The target was a KTSC domain-containing protein from Microlunatus, with the sequence: MPRERDGLPAMRRVESSSIRAVGYDSEHARLVIDFAGGGRYVYYGVPPSAYRELLAAESIGRHVNSVIKPRYPSESLNS

The starting design was a 67-residue minibinder: SNLSKKEAEELVKKGAEIAKNAKSPKEFHDIMERYIPELRKKLGLSDEDVKLLRSLMFIALIRRFNQ

Structure prediction before any mutation:
Amino acid sequence: MPRERDGLPAMRRVESSSIRAVGYDSEHARLVIDFAGGGRYVYYGVPPSAYRELLAAESIGRHVNSVIKPRYPSESLNS
Amino acid sequence: SNLSKKEAEELVKKGAEIAKNAKSPKEFHDIMERYIPELRKKLGLSDEDVKLLRSLMFIALIRRFNQ
């Protein structure tokens, strides 16, 4: 159920002022983040444990900025 | 058939050489993901071997592009 028609994981909305939604593909270790300011990004090499920590964070937006962005290379899907 | 860590590292190095001209994390990832099924078929790899290879490939991707 996590795979979409275009190969992107299913997105789920989260409570955050900066992040609209996240999706995770555990087989390929890809985290997709849809930012509220616009832009969708794929983060590569994200293990399942890192995704679980993100979902459990007190602030998902802060966790993305302090843990995900510095650790995992990314690309924009909208460009 | 179980790969040793050393054998798995050598296979990842060969995959990284195939992907040496990749300009983006996406391109690197796509090349390596095509390479894994070929290795599995050629070497008769178990699911455990493939998981080890994937984990090492993700580390290689991060090392290549997080500089």
């Amino acid at each position: 159920m996590p795979r979409e028609r275009d190969g992107l994981p299913a997105m789920r909305r989260v409570e955050s002022s900066s992040i609209r939604a996240v999706g995770y593909d555990s087989e390929h270790a890809r985290l997709v983040i849809d930012f509220a300011g616009g832009g969708r990004y794929v983060y590569y090499g994200v293990p399942p444990s890192a995704y679980r920590e993100l979902l459990a964070a007190e602030s998902i937006g802060r966790h993305v900025n302090s843990v995900i962005k510095p650790r995992y290379p990314s690309e924009s899907l909208n460009s | 058939s179980n790969l040793s860590k050393k054998e798995a590292e050598e296979l990842v190095k060969k995959g990284a050489e195939i992907a040496k001209n990749a300009k983006s994390p996406k391109e690197f990832h796509d090349i390596m993901e095509r390479y894994i099924p070929e290795l599995r078929k050629k070497l008769g790899l178990s699911d455990e071997d493939v998981k080890l290879l994937r984990s090492l490939m993700f580390i290689a991707l991060i090392r290549r592009f997080n500089q």

The site on the target comprised strand residues Ala29, Arg30, Tyr44 and Glu75 and loop residues His28, Gly45, Tyr72 and Pro73. From the binder's second helix, Pro25 lay against target Tyr44, Pro73 and Glu75, His29 against target His28, Arg30 and Tyr44, and Glu33 against target His28. Binder Ser24 and Lys26 hydrogen-bonded to target Glu75, while the third helix presented the hydrophobic side chains of Phe58, Leu61, Ile62 and Phe65.

All structures and outcomes described here came from computation rather than measurement. Mutations were made only in the binder, and each mutant was compared with its parent, the best design up to that point.

## Mutant 1: positions 33 and 62

Mutating Glu33 to Ala and Ile62 to His likely disfavored complex formation, by a large predicted margin. In the parent, Glu33 rested on target His28, and Ile62 on target Gly45 and Tyr72. The mutant could not be placed reliably on the target. Shortening one side chain and making the other more polar may each have contributed, and neither mutation was kept.

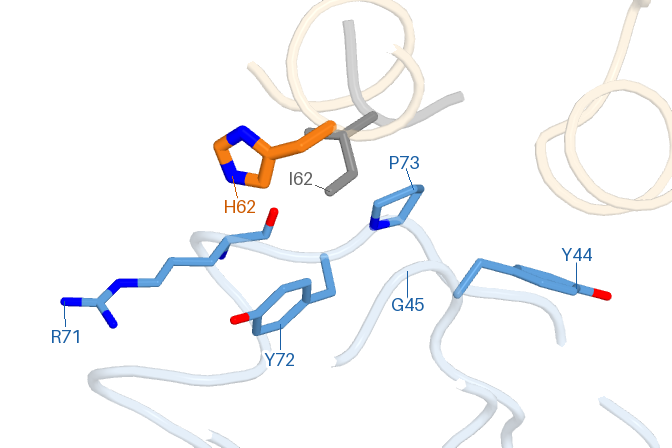
Ile62 to His near target Gly45, Tyr72 and Pro73, with the old side chain in gray, the new one in orange and target residues in blue. In every panel, a dashed line is a polar contact in that particular model; the text follows the consensus of the predictions, so the two can differ.

## Mutant 2: positions 65 and 66

Changing Phe65 to Trp and Asn66 to Ser was predicted to hurt binding, so the starting design remained the parent. Phe65 had covered target Pro73, whereas Asn66 only grazed target Pro70 and Arg71. The larger indole may have fitted the proline less well, but no dependable model of the complex was obtained to show this.

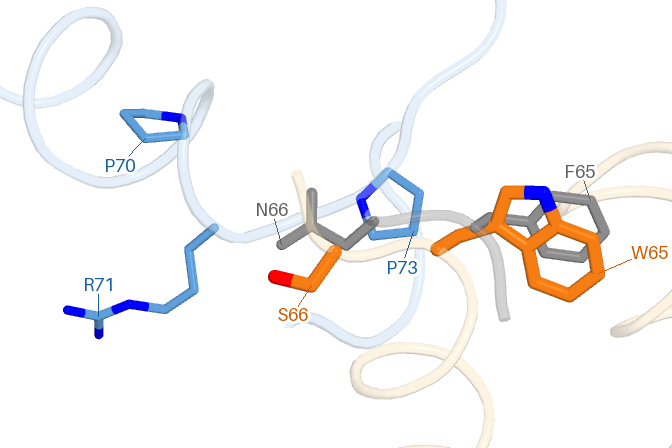
Phe65 to Trp and Asn66 to Ser beside target Pro70, Arg71 and Pro73.

## Mutant 3: positions 29 and 66

In the predictions, His29 to Phe with Asn66 to Ile seemed highly favorable to binding, and this mutant became the parent. Phe29 kept the histidine's contacts with target His28, Arg30 and Tyr44. Ile66 settled against target Arg71, Tyr72 and Pro73, where asparagine had made little contact. Packing on target Glu75 also passed from binder Pro25 to Lys26. Both mutations plausibly buried more nonpolar surface against the target's rings and arginine stems, although their contributions could not be separated.

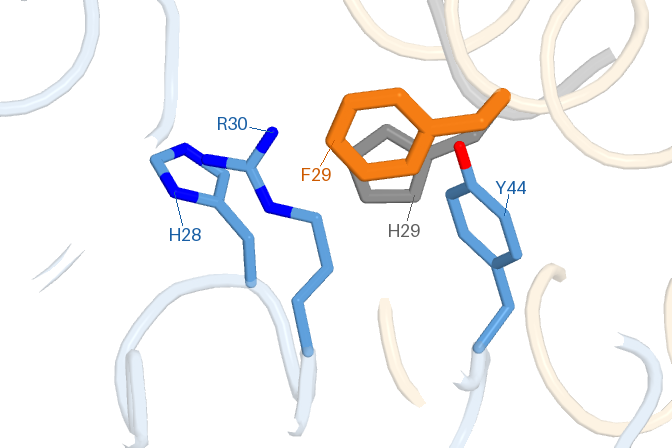
His29 to Phe among target His28, Arg30 and Tyr44.

## Mutant 4: positions 24 and 64

Next to the parent, the mutant carrying Ser24 to Arg and Arg64 to Lys was predicted to bind better, and both mutations were carried forward. Ser24 had only brushed target Glu75 in the parent, but the longer, positively charged Arg24 lay against it and formed a salt bridge. Position 64 made no lasting contact with either side chain, so the new charge pair was the likelier cause, though it was not tested alone.

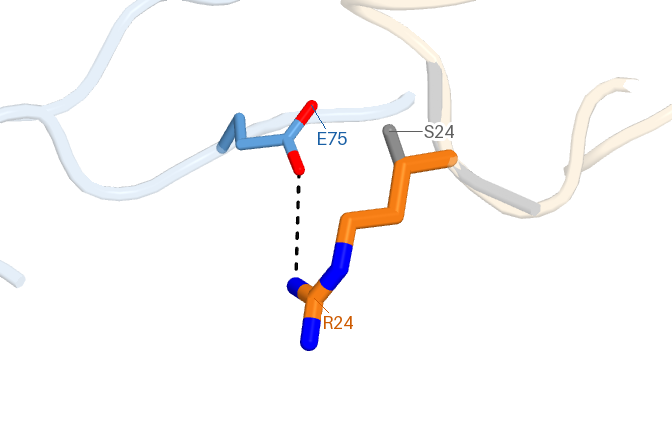
Ser24 to Arg beside target Glu75.

## Mutant 5: positions 58 and 61

Swapped into the parent, Phe58 to Gln and Leu61 to Tyr severely impaired predicted binding and were discarded. Phe58 had contacted target His28, Ala29 and Gly45, and Leu61 target Tyr44 and Pro73. Tyrosine may have been too bulky for the leucine's place, but the mutant's binding mode was too uncertain to assign the loss.

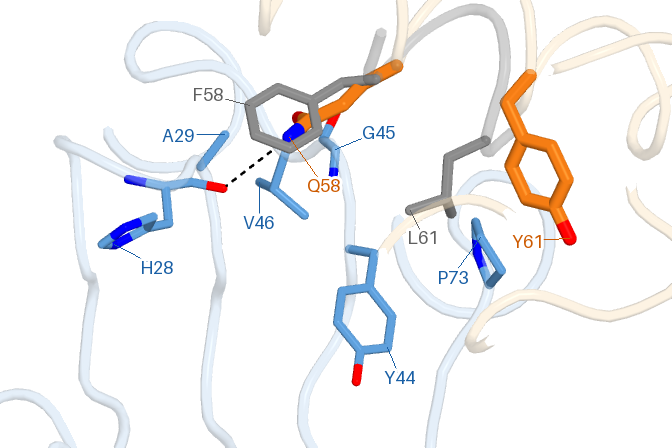
Phe58 to Gln and Leu61 to Tyr with target His28, Ala29, Tyr44, Gly45 and Pro73.

## Mutant 6: positions 24, 25 and 26

With Arg24 to Lys, Pro25 to Tyr and Lys26 to Trp, computed affinity fell far below that of the parent, which was retained. All three original residues touched target Glu75, and Pro25 also met target Tyr44 and Pro73. No reliable complex emerged, possibly because two large aromatic groups crowded the start of the binder's second helix.

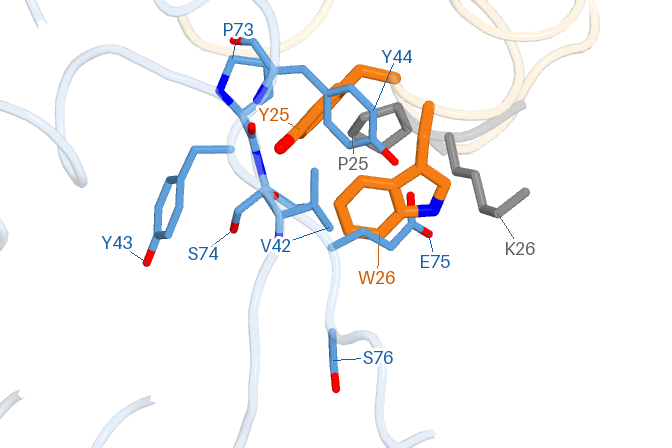
Pro25 to Tyr and Lys26 to Trp, overlaid on the parent's pose, near target Tyr44, Pro73 and Glu75.

## Mutant 7: positions 58, 61 and 66

Phe58 to Asp, Leu61 to Ile and Ile66 to Asn were predicted to disfavor complex formation strongly and were not kept. Asp58 retained only target Gly45, and Ile61 held target Tyr44 but lost Pro73. Asn66 hydrogen-bonded to the backbone of target Arg71 while giving up Tyr72 and Pro73. Binder Arg54 gained contact with target His28, but the new interactions apparently did not offset the thinner hydrophobic cover around target Pro73.

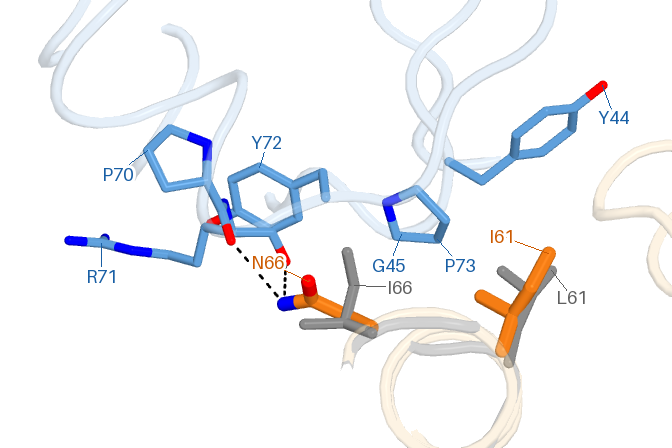
Leu61 to Ile and Ile66 to Asn with target Tyr44, Arg71, Tyr72 and Pro73.

## Mutant 8: positions 33, 58 and 65

Changing Glu33, Phe58 and Phe65 each to Tyr greatly hurt modelled binding, and the parent stood. The mutations removed a carboxylate that had hydrogen-bonded to target His28 and added hydroxyls to rings lying near target Ala29 and Pro73. Burying a hydroxyl without a partner is costly, but with no trustworthy structure this explanation remained conjecture.

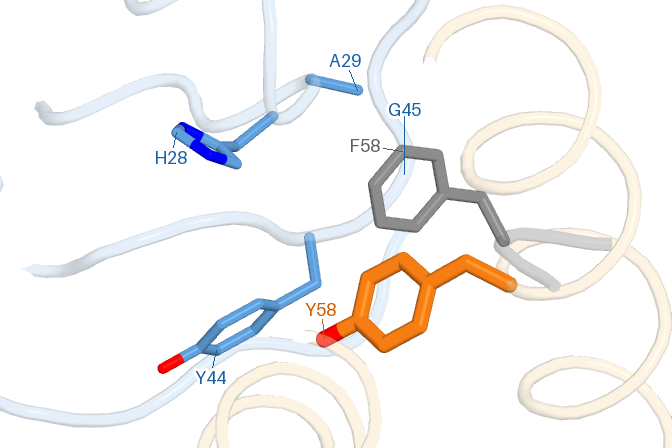
Phe58 to Tyr, overlaid on the parent's pose, near target His28, Ala29, Tyr44 and Gly45.

## Mutant 9: positions 26 and 29

Placed in the parent, Lys26 to Arg and Phe29 to Ser appeared very unfavorable to predicted binding and were dropped. Whereas Lys26 had rested on target Glu75, Arg26 lay against target Tyr44 and Arg30, bringing two positive charges together. Ser29 still touched target Tyr44 and hydrogen-bonded to Arg30, but lost the ring's packing on His28 and Arg30. Binder Glu33 also lost its hydrogen bond to target His28. Repulsion and lost packing probably outweighed a new salt bridge between binder Asp30 and target Arg30.

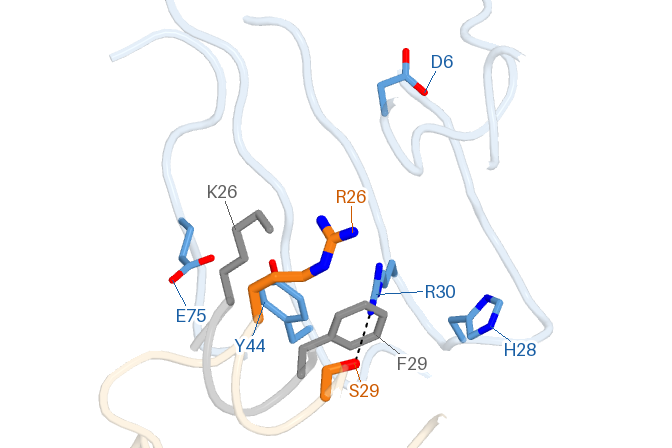
Lys26 to Arg and Phe29 to Ser with target His28, Arg30, Tyr44 and Glu75.

## Mutant 10: positions 29, 58 and 66

Compared with the parent, the mutant bearing Phe29 to Gln, Phe58 to Val and Ile66 to Asp was expected to bind far worse and was set aside. Its contacts could not be established. Polar groups at positions 29 and 66 may have been poor replacements for the nonpolar side chains that had covered target Tyr44 and Pro73, respectively.

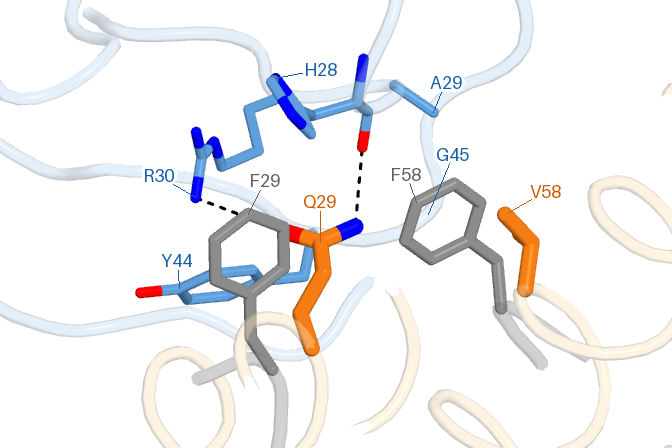
Phe29 to Gln and Phe58 to Val with target His28, Ala29, Arg30, Tyr44 and Gly45.

## Mutant 11: positions 54, 58 and 66

Introducing Arg54 to Lys, Phe58 to Arg and Ile66 to Asn sharply impaired computed binding, leaving the parent in place. Position 54 remained in marginal contact with target Glu27, and Arg58 kept target Ala29 and Gly45 but lost His28. Asn66 hydrogen-bonded to the backbone of target Pro70 and Arg71 yet packed only against Pro73, which binder Pro25 no longer reached. As in mutant 7, hydrogen bonds seemed a poor exchange for the isoleucine's broader packing.

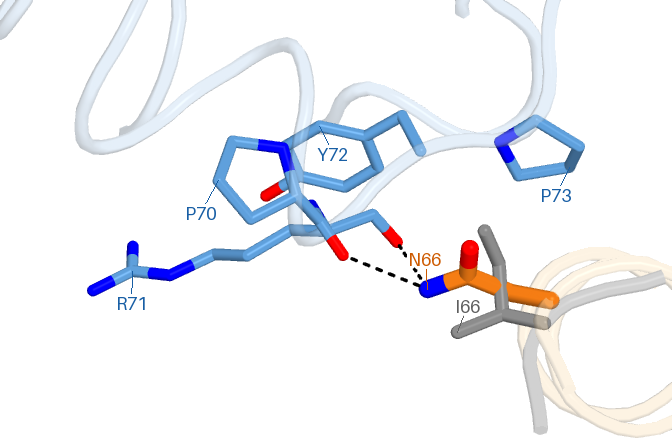
Ile66 to Asn beside target Pro70, Arg71, Tyr72 and Pro73.

## Mutant 12: positions 24 and 65

With Arg24 to Lys and Phe65 to Tyr, predicted affinity decreased greatly, and neither mutation was kept. Both were conservative, yet the complex could not be modelled with confidence. Lysine may not have reproduced the arginine's pairing with target Glu75, or the added hydroxyl may have disturbed the ring's fit on target Pro73.

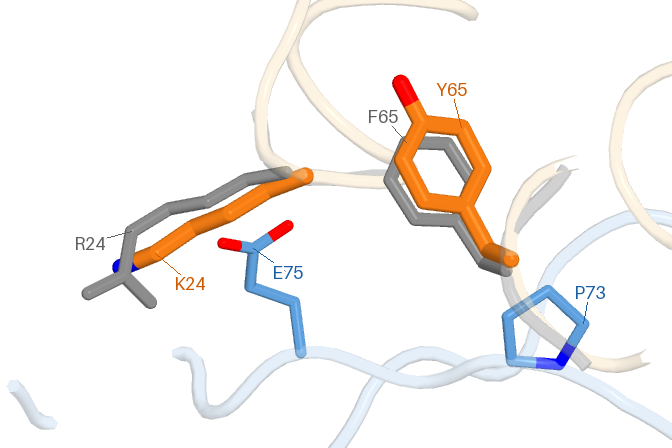
Arg24 to Lys and Phe65 to Tyr, overlaid on the parent's pose, with target Pro73 and Glu75.

## Mutant 13: positions 25, 54 and 66

Pro25 to Arg, Arg54 to Lys and Ile66 to His likely disfavored complex formation, with a large predicted loss, and were rejected. The mutant's placement was unresolved. Since Arg54 had scarcely reached target Glu27 and His28, the more plausible cause was the replacement of Pro25 or Ile66, both nonpolar neighbors of target Pro73.

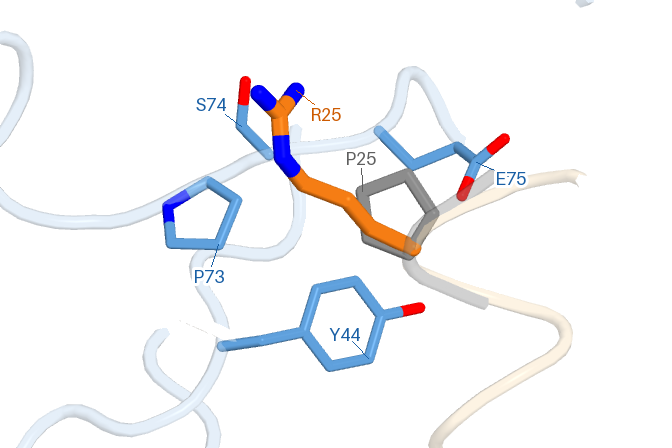
Pro25 to Arg, overlaid on the parent's pose, near target Tyr44, Pro73, Ser74 and Glu75.

## Mutant 14: positions 24, 58 and 66

Changing Arg24 to Gln, Phe58 to Ser and Ile66 to Tyr badly hurt predicted binding, and the parent was retained. Neutral glutamine could not preserve the salt bridge to target Glu75, and tyrosine was much larger than the isoleucine lying on target Arg71, Tyr72 and Pro73. Without a credible bound structure, no single mutation could be blamed.

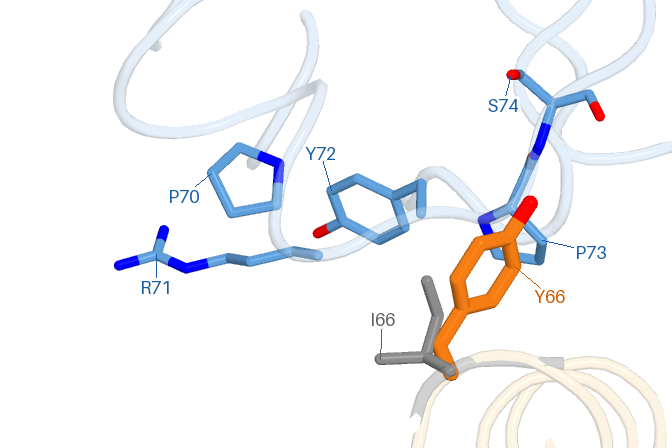
Ile66 to Tyr, overlaid on the parent's pose, near target Arg71, Tyr72 and Pro73.

## Mutant 15: positions 58 and 61

Phe58 to Leu with Leu61 to Tyr seemed strongly unfavorable to modelled binding and was not adopted. As with mutant 5, which shared Tyr61, no convincing complex was found. Keeping position 58 hydrophobic brought no rescue, which suggested, without proving, that tyrosine fitted poorly against target Tyr44 and Pro73.

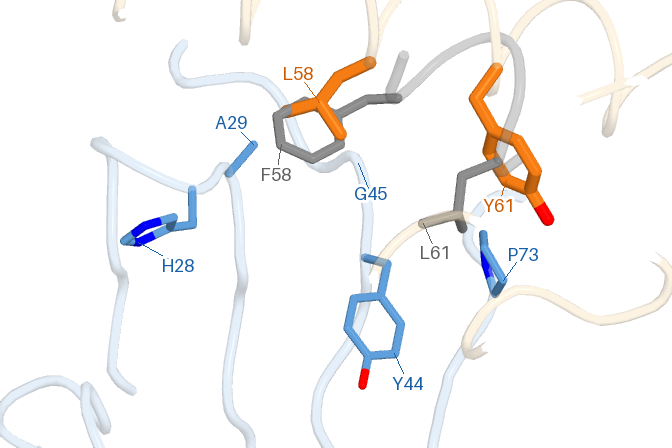
Phe58 to Leu and Leu61 to Tyr with target His28, Ala29, Tyr44, Gly45 and Pro73.

## Mutant 16: positions 18, 58 and 59

Next to the parent, the mutant with Ile18 to Phe, Phe58 to Ser and Ile59 to Thr was predicted to bind better, and it became the new parent. Positions 18 and 59 had no persistent target contact before or after. Ser58 only skimmed target Ala29 and Gly45 and left His28, against which binder Arg54 now packed. Removing the ring may have made room for that arginine, but the contacts did not fully explain the gain. Phe58 was evidently dispensable here, which pointed to the accompanying mutations as the cause of the loss in mutant 14.

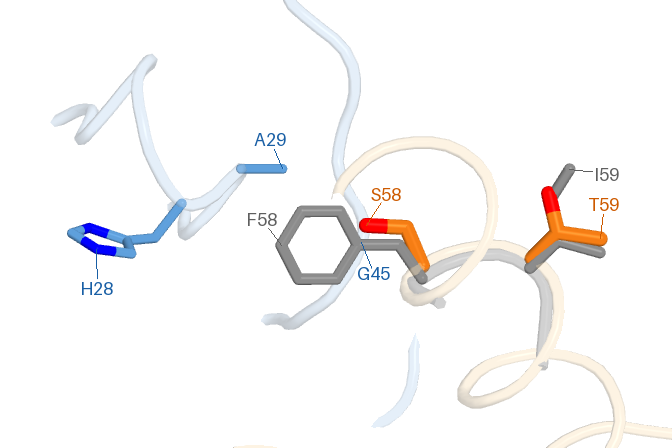
Phe58 to Ser and Ile59 to Thr with target His28, Ala29 and Gly45.

## Mutant 17: positions 26 and 33

Swapped into this parent, Lys26 to Arg and Glu33 to Tyr impaired predicted binding and were not kept. Arg26 preserved the backbone hydrogen bond with target Glu75 but no longer packed against it. Tyr33 stayed on target His28 without the glutamate's hydrogen bond. Either loss could have accounted for the decline.

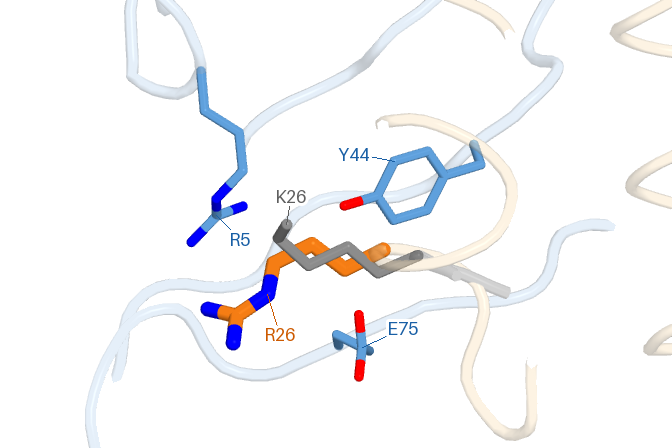
Lys26 to Arg with target Arg5, Tyr44 and Glu75.

## Mutant 18: positions 62 and 66

With Ile62 to Leu and Ile66 to Val, computed affinity decreased relative to the parent, which was retained. Leu62 kept target Gly45 and Tyr72 and added Pro73, while the shorter Val66 held target Arg71 and Pro73 but lost Tyr72. The reach of Ile66 may therefore have mattered, although the altered branching at position 62 could also have contributed.

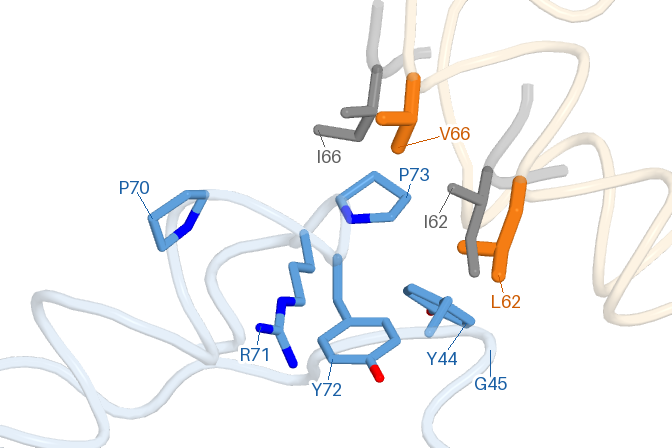
Ile62 to Leu and Ile66 to Val with target Gly45, Arg71, Tyr72 and Pro73.

## The resulting design and the target's preferences

Mutant 16 was the best design overall, with a confidently modelled interface and far better predicted binding than the start. It combined Ile18 to Phe, Ser24 to Arg, His29 to Phe, Phe58 to Ser, Ile59 to Thr, Arg64 to Lys and Asn66 to Ile.

Its sequence was: SNLSKKEAEELVKKGAEFAKNAKRPKEFFDIMERYIPELRKKLGLSDEDVKLLRSLMSTALIRKFIQ

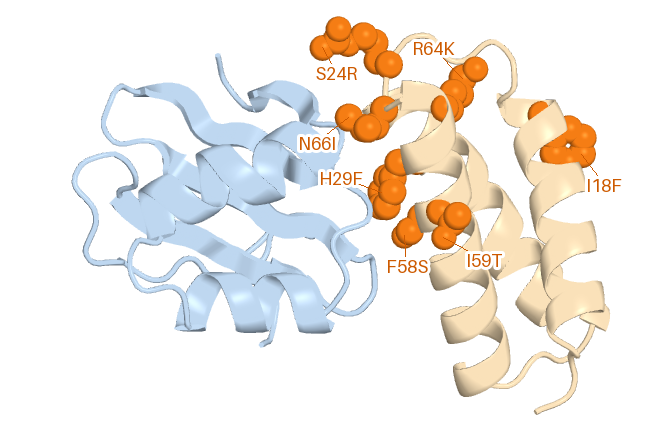
The final complex, with the target in pale blue, the binder in pale orange and side chains that differ from the start as orange spheres.

The predictions favored closely fitted nonpolar cover over target Tyr44, Gly45, Tyr72 and Pro73, supplied by binder Pro25, Leu61, Ile62, Phe65 and Ile66, together with a phenyl ring at position 29 against target His28, Arg30 and Tyr44. Around this core they favored complementary polar side chains: binder Arg24 and Lys26 at target Glu75, binder Glu33 hydrogen-bonded to target His28, and binder Arg54 in a salt bridge with target Glu27. Position 58 could be as small as serine.

Because mutations were always combined, individual preferences remained inferences. Within that limit, the predictions argued against bulky residues at binder positions 25 and 61, tyrosine or tryptophan at 65, serine or glutamine at 29, and polar or shorter side chains at 66. They also disfavored replacing binder Arg24 or Glu33, and bringing a positive charge close to target Arg30.